The starting design was a 92-residue helical minibinder against MraZ, a transcriptional regulator from Alphaproteobacteria. All structures and binding effects described here were computed, not measured.

Target sequence: MSLFLSSYENRLDTKGRISVPASFRSSVSNEKFAGVVLYRSFTHNCIEGLSMSRMEQLASATDKMGVFDDALDDLSAMLFADARPLAFDVTGRIVIPADLLQHAGITDRAVFVGRGNSFQIWNPDAFRAAQTQSLNNLRAARPNLKICE

Starting binder: GQKEKERIAKKIVGAIHDILFPKFVEGAQYMHKKGFSKKEMRETLEDMFEFAILVLTKVFFAMNNKHLIKAAASLDKQEFVNSVMKKFEKLQ

A model of the two together, with the target as the first chain:
Amino acid sequence: MSLFLSSYENRLDTKGRISVPASFRSSVSNEKFAGVVLYRSFTHNCIEGLSMSRMEQLASATDKMGVFDDALDDLSAMLFADARPLAFDVTGRIVIPADLLQHAGITDRAVFVGRGNSFQIWNPDAFRAAQTQSLNNLRAARPNLKICE
Amino acid sequence: GQKEKERIAKKIVGAIHDILFPKFVEGAQYMHKKGFSKKEMRETLEDMFEFAILVLTKVFFAMNNKHLIKAAASLDKQEFVNSVMKKFEKLQ
């Protein structure tokens, strides 16, 4: 099972090539597919990333449960049409498609963010802004813990 | 207004949740009949939940509906799977 931890900032070249962090590459080193699967996030302006085996595990859960029909096959196809398997080159880089970069607002720098069994790729400024907003939301949710009137 | 749209979105996602719950319980029963351990069953239910949420959010994204996306993203996998397993165990 692949495990993605920590945050790493790297630069993109003009073709959209970027080094995938060595620890993330190690997390998929046992995979038959030497690369990652990327798709645009539906909840944030970032790119979502998985190992190929993790994508396959999620897809196979429907077969194991035995409760599915043709409509779910159509919905699954909608999801997989957006997913891009991207192979590592010999130096551990991937070429991120322009539409994913545009969705994430990424130009010349990106941050890889481990999320456990998945990771994300963000514009660095957008990531910092999202972190700041999350901290502010936690602070707003916690003032009542100190003030018991 | 926005508060009304948020409330409607929570009701819609809640209804989807209520439709999915008995299907997941049925899936747990199916896996049990096939000889899956409780650990394997829980892991598969978690994977299916993640897949279902991913599919729902992609659909809601295509509808350009931020309230539905937010409501779906707020569902808790562990609470849902724990509830499914508890219901499955009562039915045995």

Binder helix 2 formed most of the interface. Its F51 sat among target L58, T62, S76, L79 and F80, its D47 and E50 formed salt bridges with target R54, and its far end reached the target loop containing F42 and T43. Binder helix 1 covered target K64 through V67.

## Variant 1: D47E

D47E lengthened the helix 2 acid that paired with target R54 and rested against L58. Basically, the mutation pushed predicted binding downward, and the starting design remained the baseline. The variant could not be placed reliably on the target, but the salt bridge may have depended on aspartate's shorter reach.

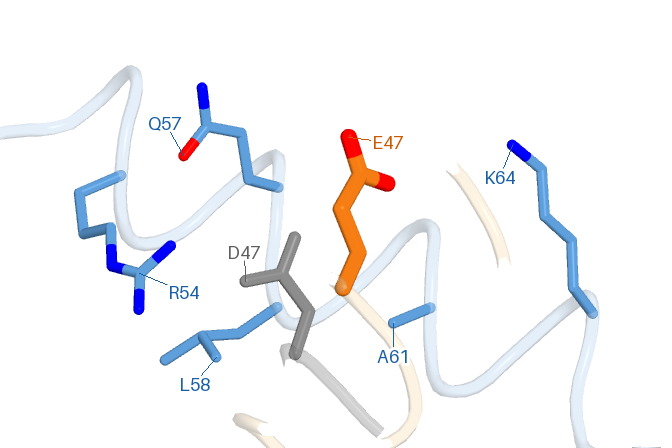
D47E near target R54, Q57 and L58, with the old side chain in gray, the new one in orange and target residues in blue. In every panel, a dashed line is a polar contact in that particular model; the text follows the consensus of the predictions, so the two can differ.

## Variant 2: T57L

T57L replaced a small polar residue on helix 2 that touched target T43. Given this mutation, the binder was predicted to bind better, and the variant became the baseline. L57 kept T43 and added target F42, while binder F51 picked up target L72. The longer nonpolar side chain probably helped by covering part of the F42 ring.

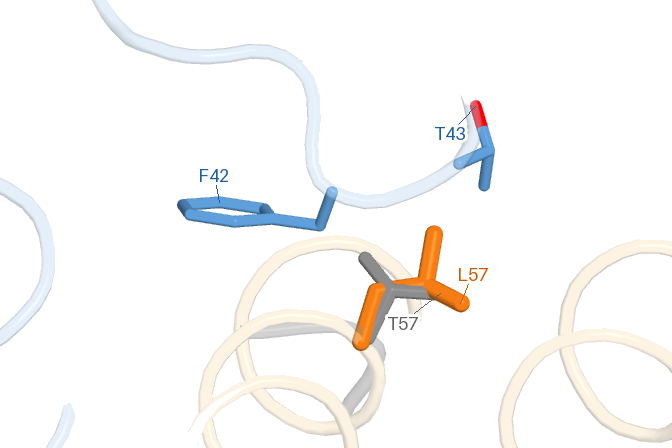
T57L beside target F42 and T43.

## Variant 3: K58N

K58N removed a helix 2 lysine that lay against target F42, M78 and L79, hydrogen-bonded to the M78 backbone and paired with D82, though it also sat near the like-charged R40. Relative to the baseline, predicted binding deteriorated, so K58 stayed. No dependable arrangement of the complex emerged. Asparagine presumably lacked both the reach and the charge to replace those interactions.

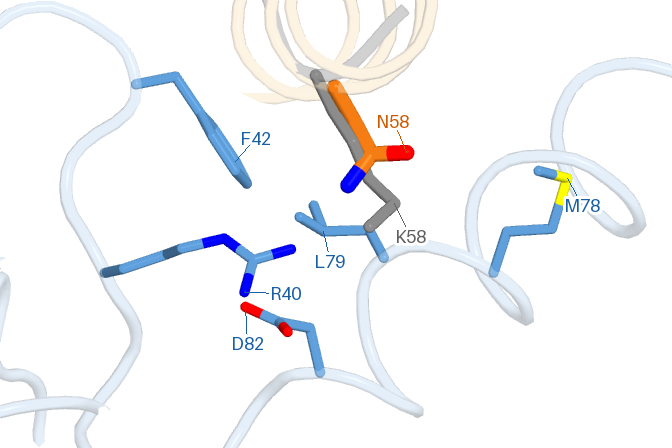
K58N among target R40, F42, M78, L79 and D82.

## Variant 4: F36M+V55I

F36M changed a binder loop residue touching target K64, and V55I enlarged a helix 2 residue touching target L75. The pair's computed effect was to strengthen binding, and both were carried forward. I55 stayed on L75, while M36 had no consistent partner in this model. Binder M31 gained target K64 and binder T44 gained target M65, but target F68 lost its contacts with binder K23, F24 and M48. Isoleucine may have fitted L75 more closely, although neither mutation was tested alone.

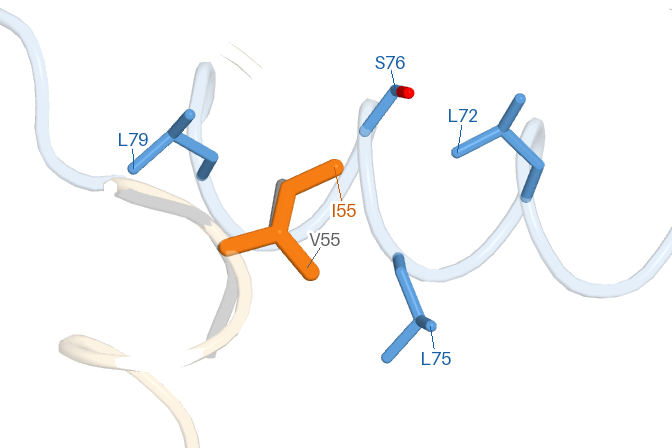
V55I near target L72, L75, S76 and L79.

## Variant 5: D47S

D47S put a small neutral residue in place of the aspartate contacting target R54 and L58. The modeled complex suggested looser binding than the baseline, and the mutation was dropped. S47 still touched L58, but the salt bridge to R54 became a hydrogen bond. Binder F51 lost target L58 and A59, while binder K23 and M48 regained target F68. A neutral hydroxyl was apparently a poorer partner for arginine than a well-placed carboxylate.

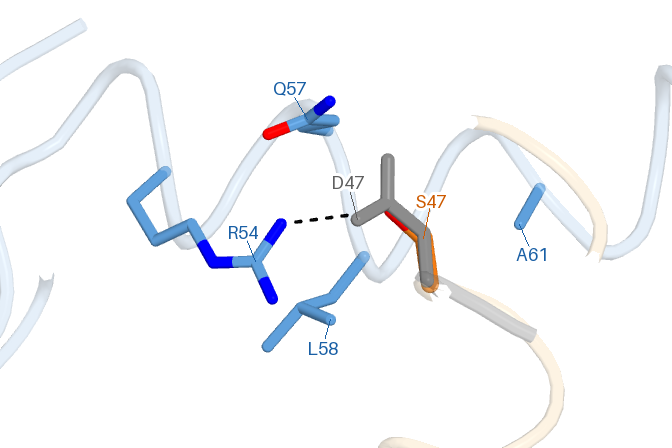
D47S near target R54, Q57, L58 and A61.

## Variant 6: F51R

F51R exchanged the helix 2 ring nestled among target L58, A59, T62, S76, L79 and F80 for a charged side chain. On this prediction, binding would be far weaker, so the baseline stood. The binder's placement became uncertain. The likely cost was losing aromatic packing while forcing a charge into a largely hydrophobic pocket.

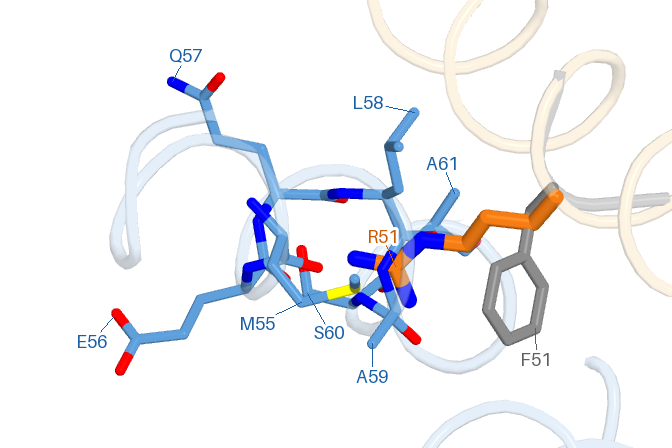
F51R, with the variant overlaid on the earlier design's pose, beside target Q57, L58 and A59.

## Variant 7: D47L+F61L

D47L removed the acid facing target R54 and L58, and F61L removed a helix 2 ring touching target F42 and H103. Together they pushed predicted binding sharply downward, and neither was kept. The model gave no trustworthy contacts to inspect. Losing the salt bridge and losing the ring were both plausible causes, and this variant could not separate them.

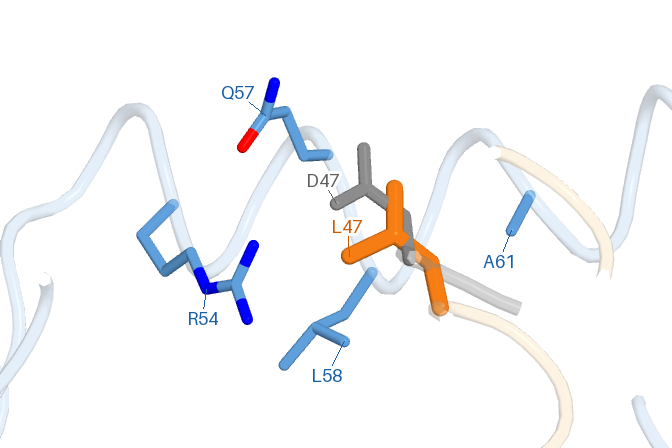
D47L near target R54, Q57, L58 and A61.

## Variant 8: M48D+E50L

On helix 2, M48D replaced a methionine lying against target A61, T62 and M65, while E50L replaced an acid that paired with target R54 and touched L58. With both mutations, the binder was expected to bind far worse, and the baseline was retained. The complex could not be modeled with confidence. The pair placed a charge at a mostly nonpolar contact and removed one from a salt bridge, and either change could have hurt.

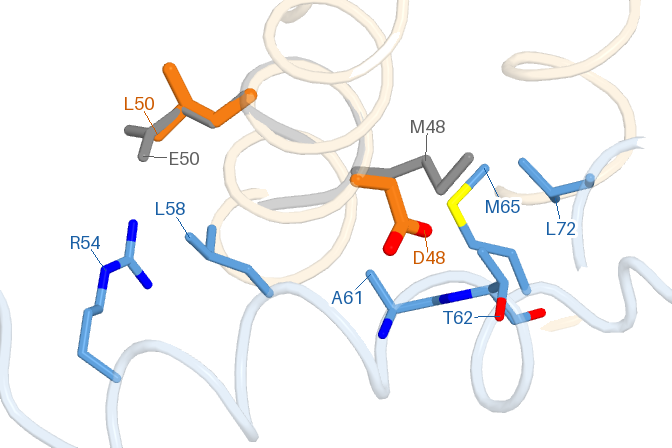
M48D+E50L, overlaid on the earlier design's pose, near target R54, L58, A61, T62 and M65.

## Variant 9: M48A

M48A trimmed the same methionine, which contacted target A61, T62 and M65, to a methyl group. Against the baseline, computed binding improved, and A48 was adopted. It still touched A61 and T62. Binder K23 now lay against target V67 and F68 and hydrogen-bonded to the V67 backbone, while binder T44, F51 and K58 lost target M65, T62 and M78, respectively. A small, uncharged residue may have let helix 1 settle closer to the target loop.

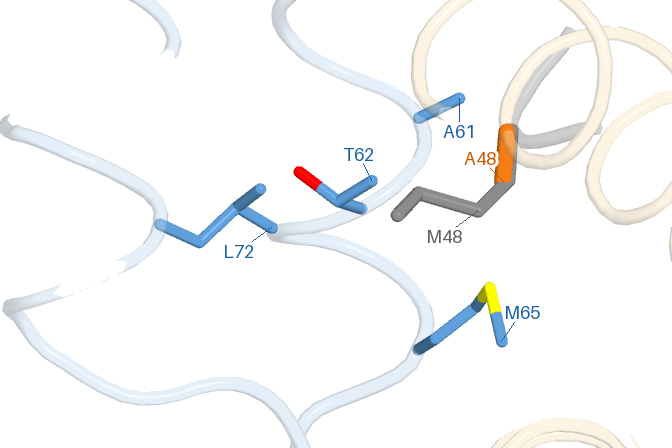
M48A near target A61, T62, M65 and L72.

## Variant 10: K23R

K23R swapped the helix 1 lysine contacting target V67 and F68 for another basic residue. Its predicted effect was to leave binding about as it was, so K23 stayed. R23 kept the hydrogen bond to the V67 backbone and the F68 contact but no longer packed against V67, and binder K58 regained target M78. Either long hydrogen-bond donor seemed adequate here.

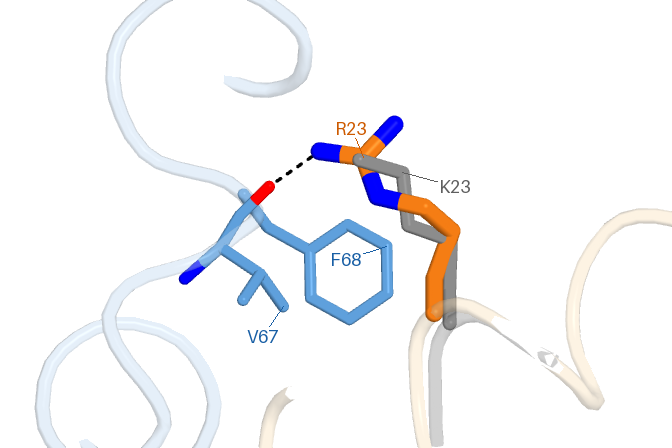
K23R beside target V67 and F68.

## Variant 11: F61I

F61I substituted a branched aliphatic side chain for the ring resting on target R40, F42 and H103. The modeled complex pointed to much looser binding than the baseline, and the mutation was discarded. I61 reached only F42, and binder I69 lost target T43, although binder L54 and K58 gained target F42 and M78, respectively. Isoleucine probably could not span the surface that the flat ring covered.

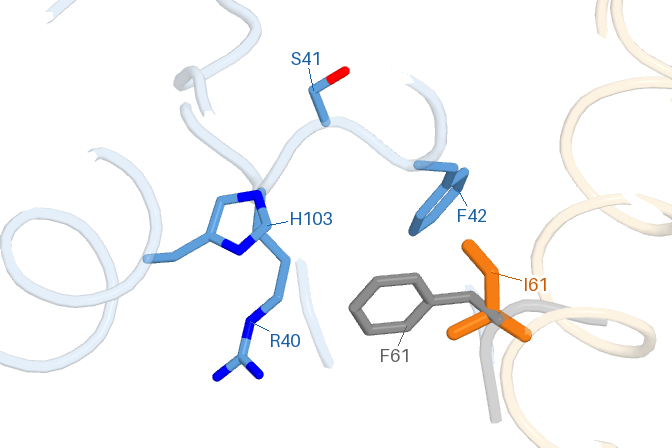
F61I near target R40, S41, F42 and H103.

## Variant 12: A52I

A52I enlarged a helix 2 alanine that had no regular contact with the target. On this prediction, binding would be stronger, and the variant became the baseline. I52 reached target T62 and F68, and binder K58 gained target M78 and L79. The added hydrophobic bulk likely filled space that alanine had left empty.

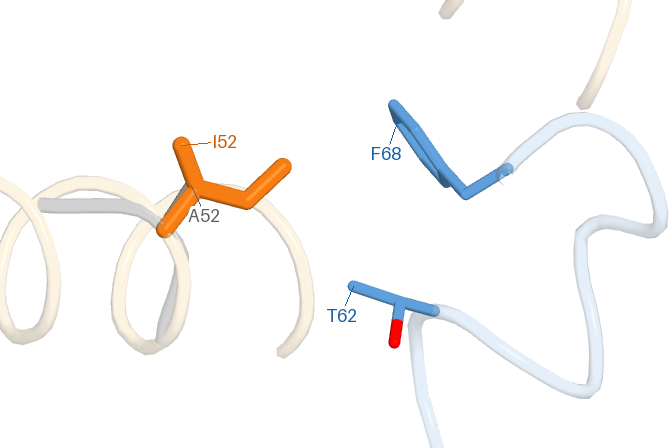
A52I beside target T62 and F68.

## Variant 13: H17K+A62D

H17K on helix 1 and A62D on helix 2 introduced charges at positions that made no lasting contact with the target. The pair moved predicted binding upward, and both entered the baseline. K17 remained off the interface, and binder D62 only grazed target R40 and M78. Attraction between D62 and R40 was possible, but the contacts did not explain the gain or show which mutation mattered.

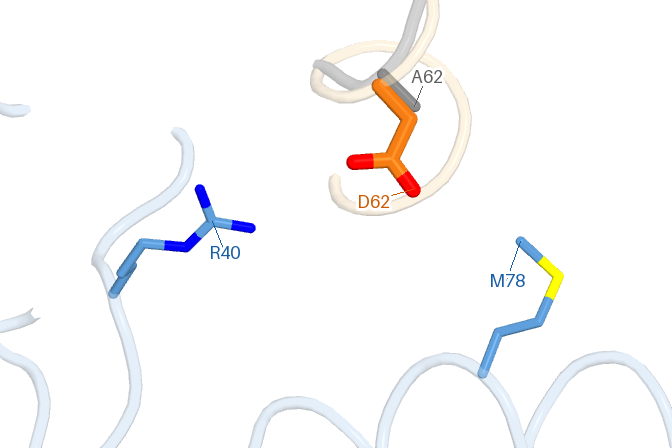
A62D near target R40 and M78.

## Variant 14: Y30T

Y30T shrank a helix 1 tyrosine lying over target M65 and G66. Given this mutation, the binder was expected to bind about the same, and Y30 was retained. T30 merely brushed target M65 and V67, suggesting that the ring's packing had contributed little.

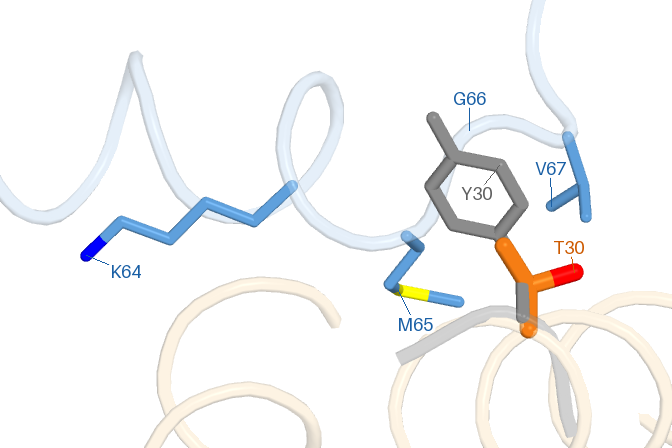
Y30T near target K64, M65, G66 and V67.

## Variant 15: M41Q+K87E

M41Q on helix 2 and K87E on helix 4 altered residues with no stable target partner. Relative to the baseline, predicted binding was essentially unchanged, and neither was adopted. The new residues also stayed clear of the target, which probably accounted for the result. Binder M36 lost its contact with target K64 at no evident cost.

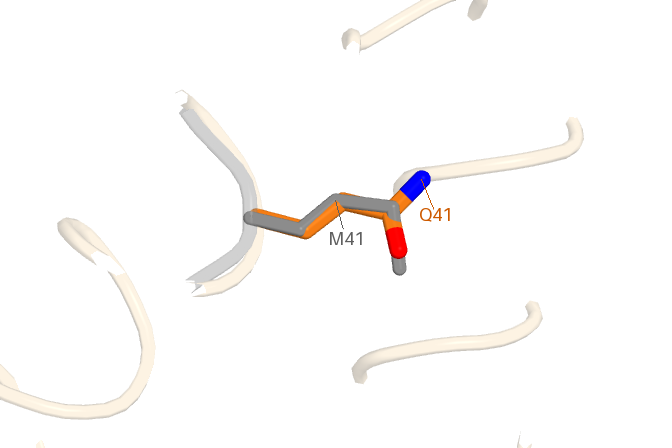
M41Q, with no target residue close enough to be drawn.

## The resulting design

The best design overall was variant 13, carrying H17K+F36M+M48A+A52I+V55I+T57L+A62D. It was predicted to bind far better than the start, with a confidently modeled interface.

Final binder: GQKEKERIAKKIVGAIKDILFPKFVEGAQYMHKKGMSKKEMRETLEDAFEFIILILLKVFFDMNNKHLIKAAASLDKQEFVNSVMKKFEKLQ

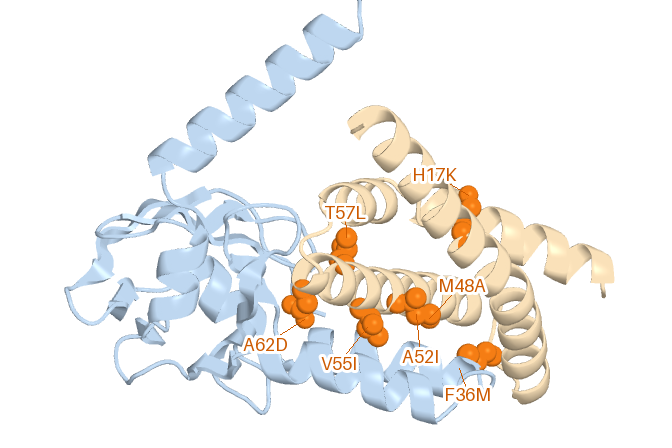
The final complex, with the target in pale blue, the binder in pale orange and side chains that differ from the start as orange spheres.

The predictions favored an interface carried by binder helix 2, with aromatic rings at two sites: F51 in the pocket lined by target L58, L79 and F80, and F61 across target R40, F42 and H103. Between them, larger aliphatic residues did well, namely I52 against target T62 and F68 and L57 against target F42 and T43. Binder I55 may also have helped, but was tested only in a pair. Position 48 did best with a small alanine.

Among polar contacts, the predictions favored aspartate at binder position 47, sharing target R54 with binder E50, and a long lysine at 58 reaching toward target D82. Binder positions 23, 30, 41 and 87 tolerated the substitutions tried. The changes to avoid were lengthening or neutralizing D47, shortening K58 to asparagine, putting arginine at 51, giving up the ring at 61, and combining an acid at 48 with the loss of the acid at 50.